# Nanobody substitutions at the surface of a YqcC-like domain

An arginine just ahead of a proline-rich stretch of loop stands out in the binding site of the target, a YqcC-like domain-containing protein from Armatimonadota. All structures described here, and all gains and losses, are estimated by computation rather than measured.

Target: MNKSEQLRQAFENIVNEMKTCGAWDAPAPAPEAYENMGAFGMKTMALEQWLKYVFVPAVQECVDGKRPWPPTSSVGAHAIREFDGANDRAELVSRLCEFDHLFRG

Starting nanobody: EVQLQASGGGFVQPGGSLRLSCAASGYTLSIYDVGWFRQAPGKEREFVSAIFTVVGTTTYYADSVKGRFTISRDNSKNTVYLQMNSLRAEDTATYYCAPVWLFDEDPNSVDPDYWGQGTQVTVSS

Here is the predicted structure of the unmutated complex.
């Protein structure tokens, strides 16, 4: 698979795992939560909320050619820390780390 | 690669105001998250402010400019503005705008290849 196909597949795997593990059930954040939300939304929302309502739409725009792909990604690294000890999130963390690994080349 | 072009710099007295503009001409992509950075001679480039457009608008400010600077976006013009009020001598620098990335903990990690020419802001009595 070429890089573009790998990115699309890794993204699909993330969304599928969010639905499987229950992260996709995250409620929409209040509008003010998007103000000063910090990296990965950490100041104002749960990581599941940021993933569903910020990350997924942003990656979809990249896949659609409407937003440039970033040069790096640390979402998996952050998820390791945020979901430490959450066994029902372990597969989601793995999918996010696989996504990160596709960046830098 | 996209380079975002900053403009609107100038010479201003302390306490004065300037508005900078950041635009990307010729691109069909209207969705860039934008950061403002500045660099004084002999110093490292530093983060000033950022605006993100996913699911509404969110803004970030360095502590040194909070309350004095306001970042905004005009969606109809695909242009980002930095309104700088209550300017001080220490705000003197070349100001740059560049894409910032949601997937990274460090907004200052922008690849130098994205930097366009900056716009000079000089605050002097």
């Amino acid at each position: 698979m070429n890089k573009s196909e790998q990115l699309r597949q890794a993204f699909e795997n993330i969304v599928n795992e969010m639905k499987t593990c229950g992260a996709w059930d995250a409620p929409a954040p209040a509008p003010e939560a998007y103000e000063n939300m910090g990296a990965f939304g950490m100041k104002t929302m749960a990581l599941e909320q940021w993933l569903k309502y910020v990350f997924v739409p942003a990656v979809q725009e990249c896949v659609d050619g409407k937003r440039p792909w970033p040069p790096t990604s640390s979402v998996g690294a952050h998820a390791i820390r945020e979901f430490d000890g959450a066994n029902d999130r372990a597969e989601l963390v793995s999918r996010l780390c696989e996504f990160d690994h596709l960046f830098r080349g | 690669e996209v380079q975002l072009q900053a403009s609107g710099g100038g010479f201003v007295q302390p306490g004065g105001s300037l508005r900078l503009s950041c635009a990307a001409s010729g691109y069909t992509l209207s969705i860039y998250d934008v950061g403002w950075f500045r660099q004084a001679p002999g110093k490292e480039r530093e983060f000033v402010s950022a605006i993100f457009t996913v699911v509404g608008t969110t803004t970030y400010y360095a502590d040194s400019v909070k309350g004095r600077f306001t970042i905004s976006r005009d969606n109809s013009k695909n242009t980002v503005y930095l309104q700088m009020n209550s300017l001080r001598a220490e705000d003197t620098a070349t100001y740059y705008c560049a894409p910032v990335w949601l997937f990274d903990e460090d907004p200052n990690s922008v690849d130098p290849d994205y930097w366009g020419q900056g716009t000079q802001v000089t605050v002097s009595s």

Numbering is sequential along each chain and follows no antibody scheme. Initially, that arginine, Arg67, forms a salt bridge with Asp33 in the binder's CDR1, while CDR2 rests against target Tyr34, Val54 and Ala58. In CDR3, Phe103 lies in a largely hydrophobic pocket and Glu105 pairs with target Arg81. Each mutant is made from the current lead and compared with it, and its substitutions are kept only if it becomes the lead.

## CDR3 and the target's loops

T59M/D104R comes out ahead of the starting design in the prediction. Binder Arg104 hydrogen-bonds to target Thr72, as the aspartate did despite its opposite charge. In CDR2, Met59 grazes target Glu35 and Asn36, where threonine grazed only Asn36. These small differences do not explain the gain, and both substitutions enter the current lead.

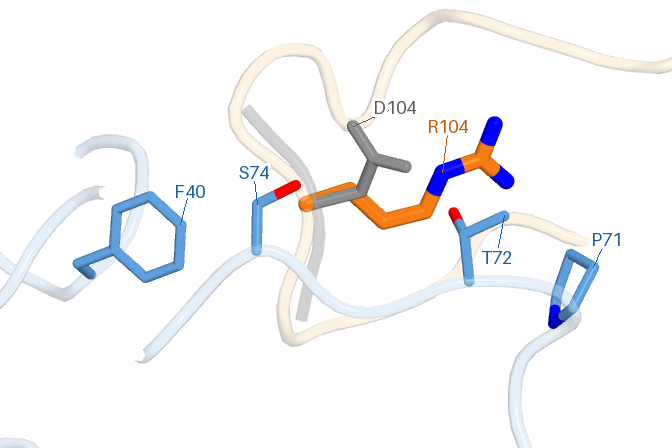
D104R beside target Phe40, Pro71, Thr72 and Ser74, with the old side chain gray, the new one orange and target residues blue. The close-ups each come from a single predicted structure, whose polar contacts are dashed; a bond that most other predictions lack is treated as absent in the text.

W101Y/R104Y is predicted to be deleterious. Binder Tyr101 still meets target Pro70 and Pro71 but misses Pro68, which the larger tryptophan reached. Binder Tyr104 replaces the hydrogen bond with packing against target Pro71 and Thr72, and neighboring Phe103 loses target Ala58 and Val75, suggesting a looser fit for CDR3.

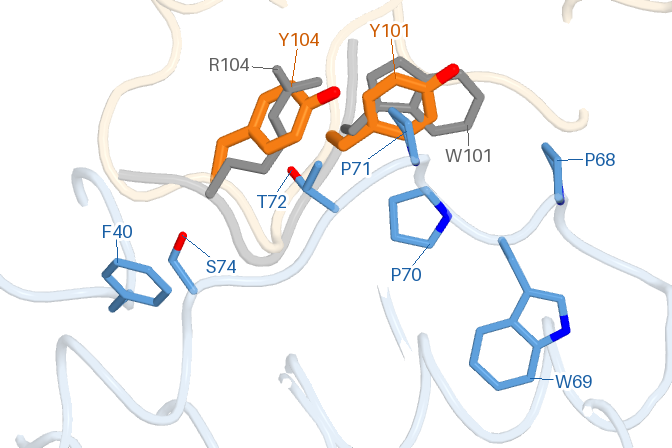
W101Y/R104Y along target Pro68, Trp69, Pro70, Pro71 and Thr72.

With M59T/R104W, the modelled interface deteriorates sharply. Binder Trp104 lies against target Gly38 instead of bonding to Thr72, and the restored Thr59 has no consistent partner. The nanobody shifts, its Trp101 trading target Pro68 and Pro71 for Val59, and its Tyr61 losing a backbone hydrogen bond to target Asn36.

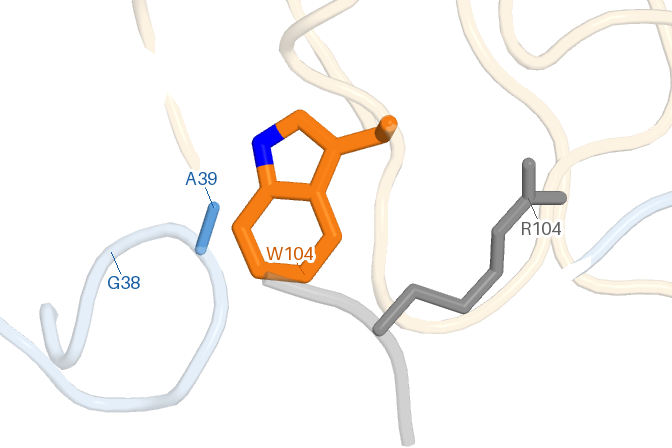
R104W near target Gly38 and Ala39, with the earlier binder superimposed on the new pose.

D33Q/E105Q is computed to be highly unfavorable. Glutamine can form hydrogen bonds but lacks the charge that paired these binder positions with target Arg67 and Arg81. The mutant cannot be placed reliably on the target, which suggests that at least one of the salt bridges is important.

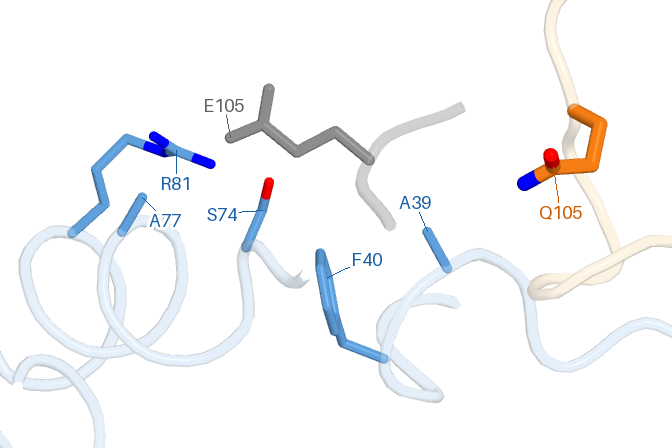
E105Q near target Phe40 and Arg81, with the mutant superimposed on the earlier pose.

## CDR1 and CDR2 contacts

I31M/Y32M comes out behind in the prediction. Binder Met32 keeps the tyrosine's contact with target Pro68, but Met31 holds only target Lys66, where isoleucine also reached Pro68. Binder Trp101 loses that proline too, and Tyr61 loses its bond to target Asn36. Flexible methionines may cover this loop less well than the branched and aromatic pair.

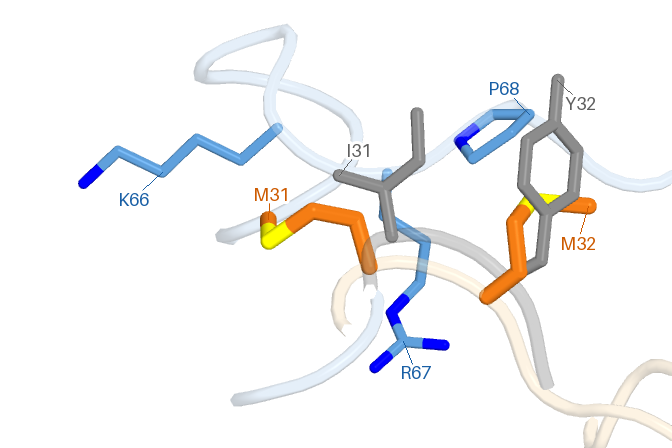
I31M/Y32M beside target Lys66, Arg67 and Pro68.

D33E/M59K is predicted to be strongly deleterious. Binder Glu33 retains the salt bridge to target Arg67, and Lys59 brushes target Glu35 and Asn36 as methionine did. Nearby, binder Tyr32 gains target Arg67 while Ile31 loses target Pro68. Such modest changes leave the size of the decline unexplained.

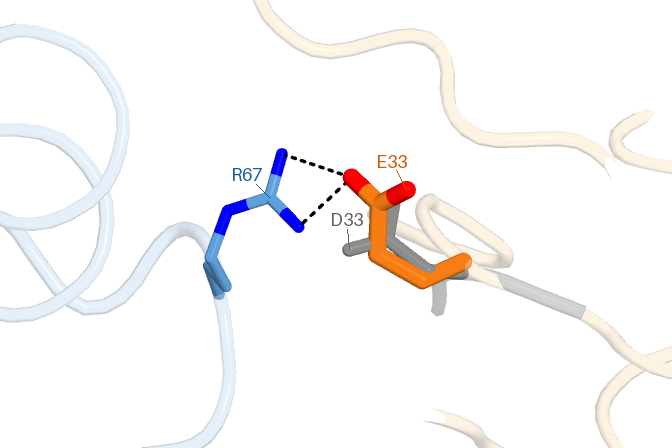
D33E beside target Arg67.

With V55G/T58I, the modelled interface improves. Binder Gly55 gives up the valine's packing against target Tyr34, Val54 and Pro57, but Ile58 covers target Tyr34, Met37 and Val54, where threonine met only Tyr34. Binder Met59 gains a backbone hydrogen bond with target Tyr34, and Tyr61 now meets target Glu35. A more hydrophobic residue with a smaller neighbor may let CDR2 settle closer. Both substitutions join the current lead.

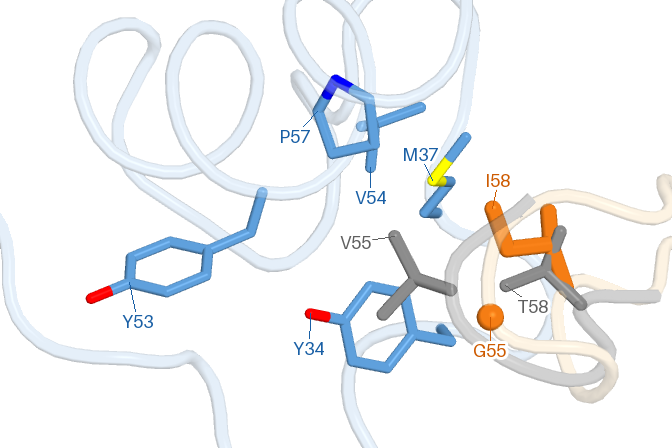
V55G/T58I among target Tyr34, Met37, Tyr53, Val54 and Pro57.

## The hydrophobic pocket and its surroundings

F103W/R104Q falls far behind the current lead in the prediction. Binder Trp103 keeps much of the phenylalanine's packing but loses target Val75 and Phe99, while Gln104 preserves the bond to target Thr72. Binder Trp101 and Asp111 gain contacts along the proline-rich loop, yet Met59 loses its backbone bonds to target Tyr34 and Asn36. The larger ring may seat differently, at a cost to CDR2.

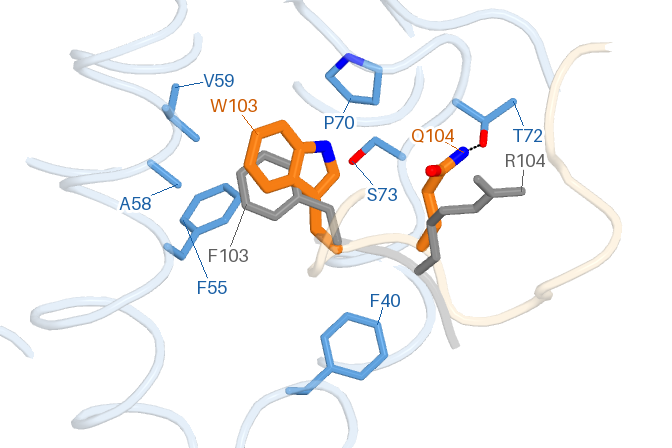
F103W/R104Q with target Phe55, Ala58, Val59, Pro70 and Thr72.

D33N/I58F is computed to be very unfavorable. Neutral Asn33 on the binder only grazes target Arg67, with no salt bridge. Binder Phe58 has the same partners as isoleucine, but the links from Met59 to target Tyr34 and from Tyr61 to target Glu35 disappear. Lost charge and added bulk could both contribute.

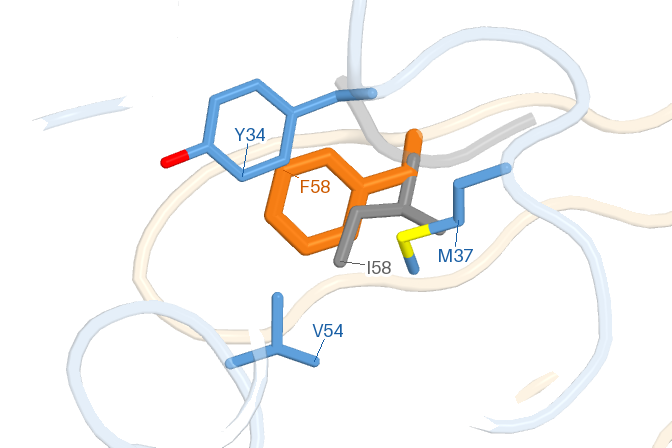
I58F against target Tyr34, Met37 and Val54.

The modelled interface deteriorates markedly with I31W/R104Y. Binder Trp31 merely skims the target from Gly65 to Pro68, where isoleucine packed against Lys66 and Pro68. Binder Tyr104 again exchanges the hydrogen bond for packing against target Pro71 and Thr72, and the same Met59 and Tyr61 links are lost. Extra aromatic surface apparently does not compensate.

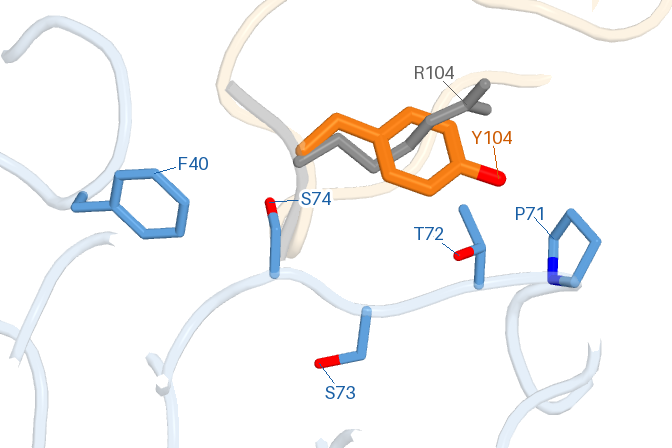
R104Y near target Phe40, Pro71, Thr72, Ser73 and Ser74.

I58F/R104M is predicted to be severely deleterious. Binder Phe58 keeps target Tyr34 and Met37 but here loses Val54, and nonpolar Met104 rests on target Pro71 without bonding to Thr72. Hydrogen bonds from binder Met59 and Tyr60 to the target backbone at Tyr34 and Gly38 also go. Both mutants carrying Phe58 thus disturb the adjoining backbone pairing, perhaps through crowding.

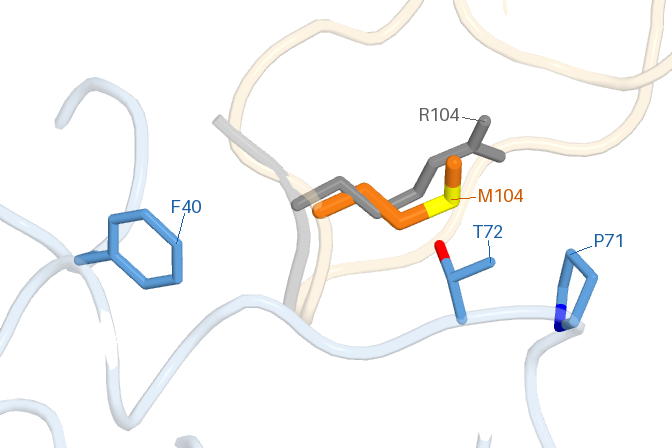
R104M beside target Phe40, Pro71 and Thr72.

D33S/F103D comes out far behind in the prediction. No dependable binding arrangement emerges, so new contacts cannot be assigned. Serine cannot form the salt bridge to target Arg67, and aspartate would bury a charge where the binder's phenyl ring lay among target Trp50, Phe55, Val59 and Phe99, which is probably costly.

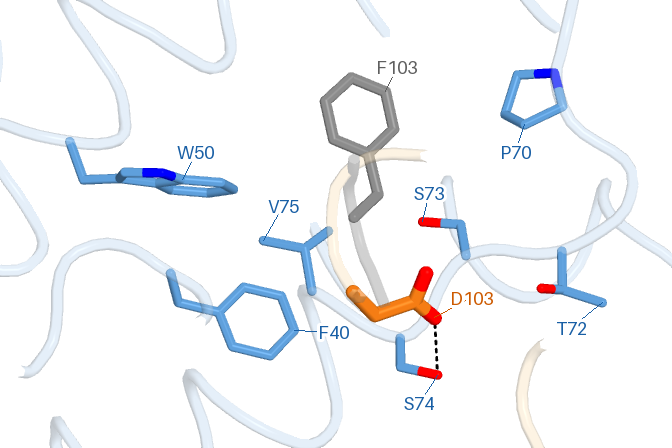
F103D with target Phe40, Trp50, Pro70, Ser73 and Val75.

For T53G/F103Q, the computed effect is strongly unfavorable. Glycine removes a CDR2 side chain that only lightly met target Glu61 and Arg67, and glutamine offers the hydrophobic pocket a polar amide in place of a ring. The binder's position is again uncertain. Loss of the ring is the likelier cause, though it is not tested alone.

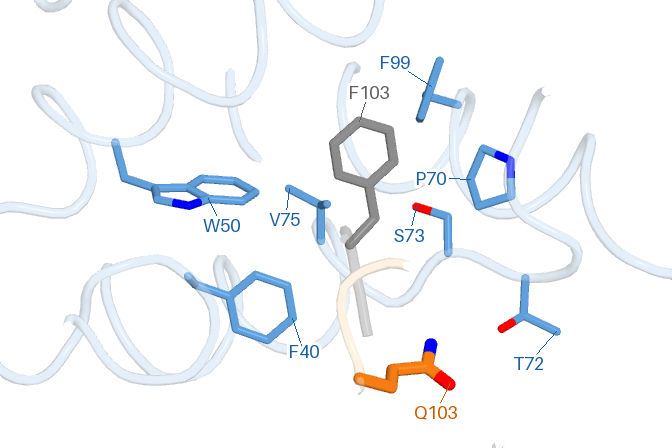
F103Q near target Trp50, Pro70, Val75 and Phe99, with the mutant overlaid on the earlier pose.

With I31Y/F103W, the modelled interface deteriorates greatly. Binder Tyr31 keeps target Lys66 but loses Pro68. Binder Trp103 adds a contact with target Cys62 and a hydrogen bond to Ser73, yet again misses Val75 and Phe99, and binder Met59 loses its bond to target Tyr34. Matching the pocket's shape may count for more than adding interactions.

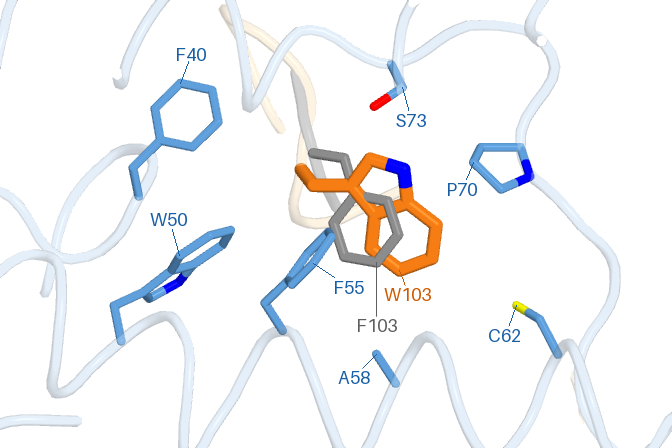
F103W among target Trp50, Phe55, Ala58, Cys62, Pro70 and Ser73.

V54P/R104Q is computed to be unfavorable. In CDR2, Pro54 keeps the valine's contacts with target Pro57 and Ala58 and adds Glu61. Binder Gln104 still bonds to target Thr72, now to its backbone as well. However, binder Met59 loses its backbone bonds to target Tyr34 and Asn36, as in the earlier mutant with R104Q, and this may outweigh the local gains.

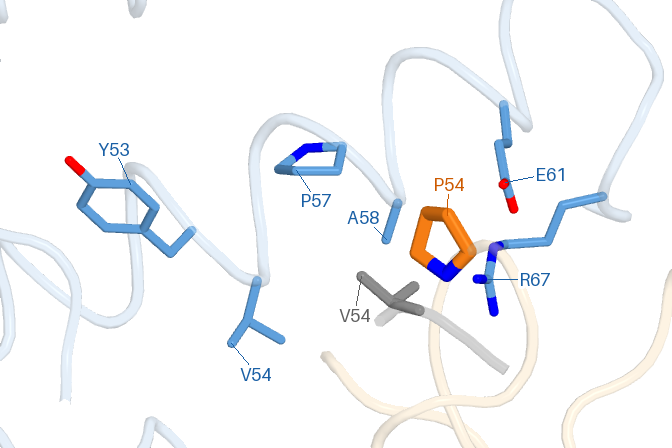
Binder V54P beside target Tyr53, Val54, Pro57, Ala58 and Glu61.

Y32R/D33F is predicted to be highly deleterious. It removes both the binder tyrosine that lay against target Pro68 and the aspartate paired with target Arg67, and the model finds no trustworthy placement. CDR1 becomes more positive, which plausibly suits the facing Lys66 and Arg67 of the target poorly.

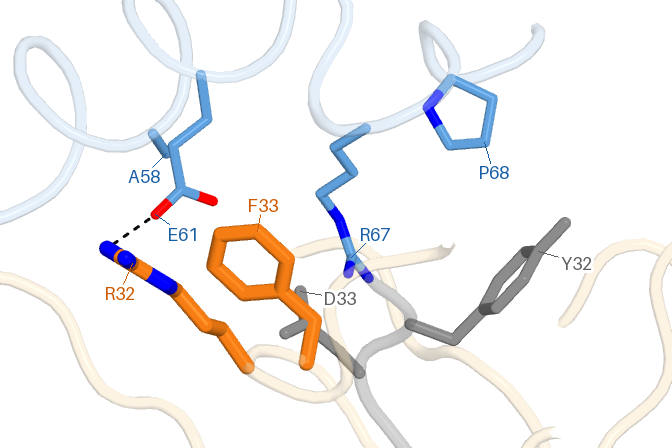
Y32R/D33F with target Ala58, Glu61, Arg67 and Pro68.

L102M/F103Y comes out a long way behind in the prediction. Binder Leu102 had only glancing contacts, including target Met37 and Val54, whereas Phe103 filled the pocket. The mutant's orientation is unresolved. Tyrosine's hydroxyl may lack room or a polar partner in the pocket, although the methionine could also contribute.

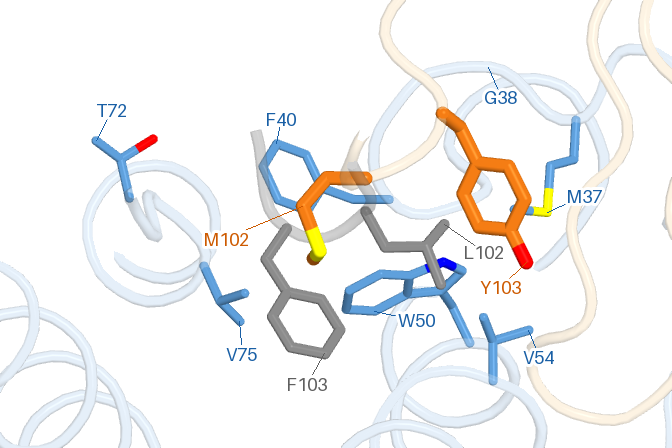
L102M/F103Y near target Met37, Phe40, Trp50, Val54 and Val75, with the mutant overlaid on the earlier pose.

## The complete interface

The best design overall is V55G/T58I/T59M/D104R. It comes out far ahead of the starting nanobody in the prediction, and its interface is modelled with moderate confidence.

Final nanobody: EVQLQASGGGFVQPGGSLRLSCAASGYTLSIYDVGWFRQAPGKEREFVSAIFTVGGTIMYYADSVKGRFTISRDNSKNTVYLQMNSLRAEDTATYYCAPVWLFREDPNSVDPDYWGQGTQVTVSS

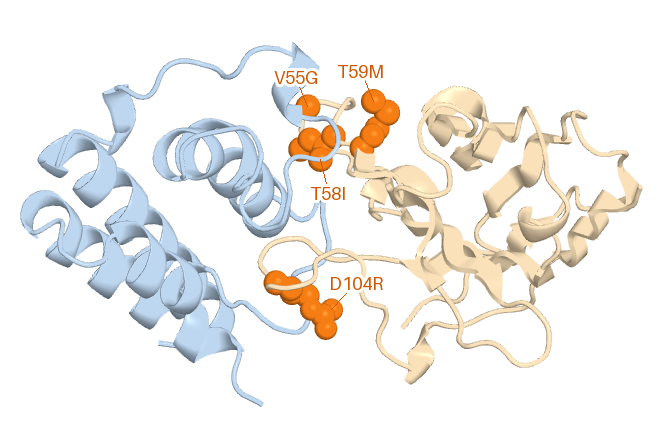
The final complex, with the target pale blue, the binder pale orange and side chains that differ from the start as orange spheres.

Because substitutions come in pairs, preferences at single positions are inferred. The predictions favor a binder anchored by Phe103, which packs among target Trp50, Phe55, Val59, Val75 and Phe99 and pairs its backbone with target Ser74. Around it, they favor acidic Asp33 and Glu105 opposite target Arg67 and Arg81, and the binder's branched Ile31 and aromatic Tyr32 and Trp101 over the proline-rich loop.

In CDR2, the favored combination is a small Gly55 with an aliphatic Ile58 against target Tyr34, Met37 and Val54, while binder Met59, Tyr60 and Tyr61 hydrogen-bond along the target from Tyr34 to Gly38. At binder position 104, the predictions favor arginine bonded to target Thr72.

They argue against polar or larger replacements for binder Phe103, neutralizing or lengthening Asp33, aromatic residues at binder positions 31, 58 and 104, and changes that gain local contacts at the expense of CDR2's backbone pairing.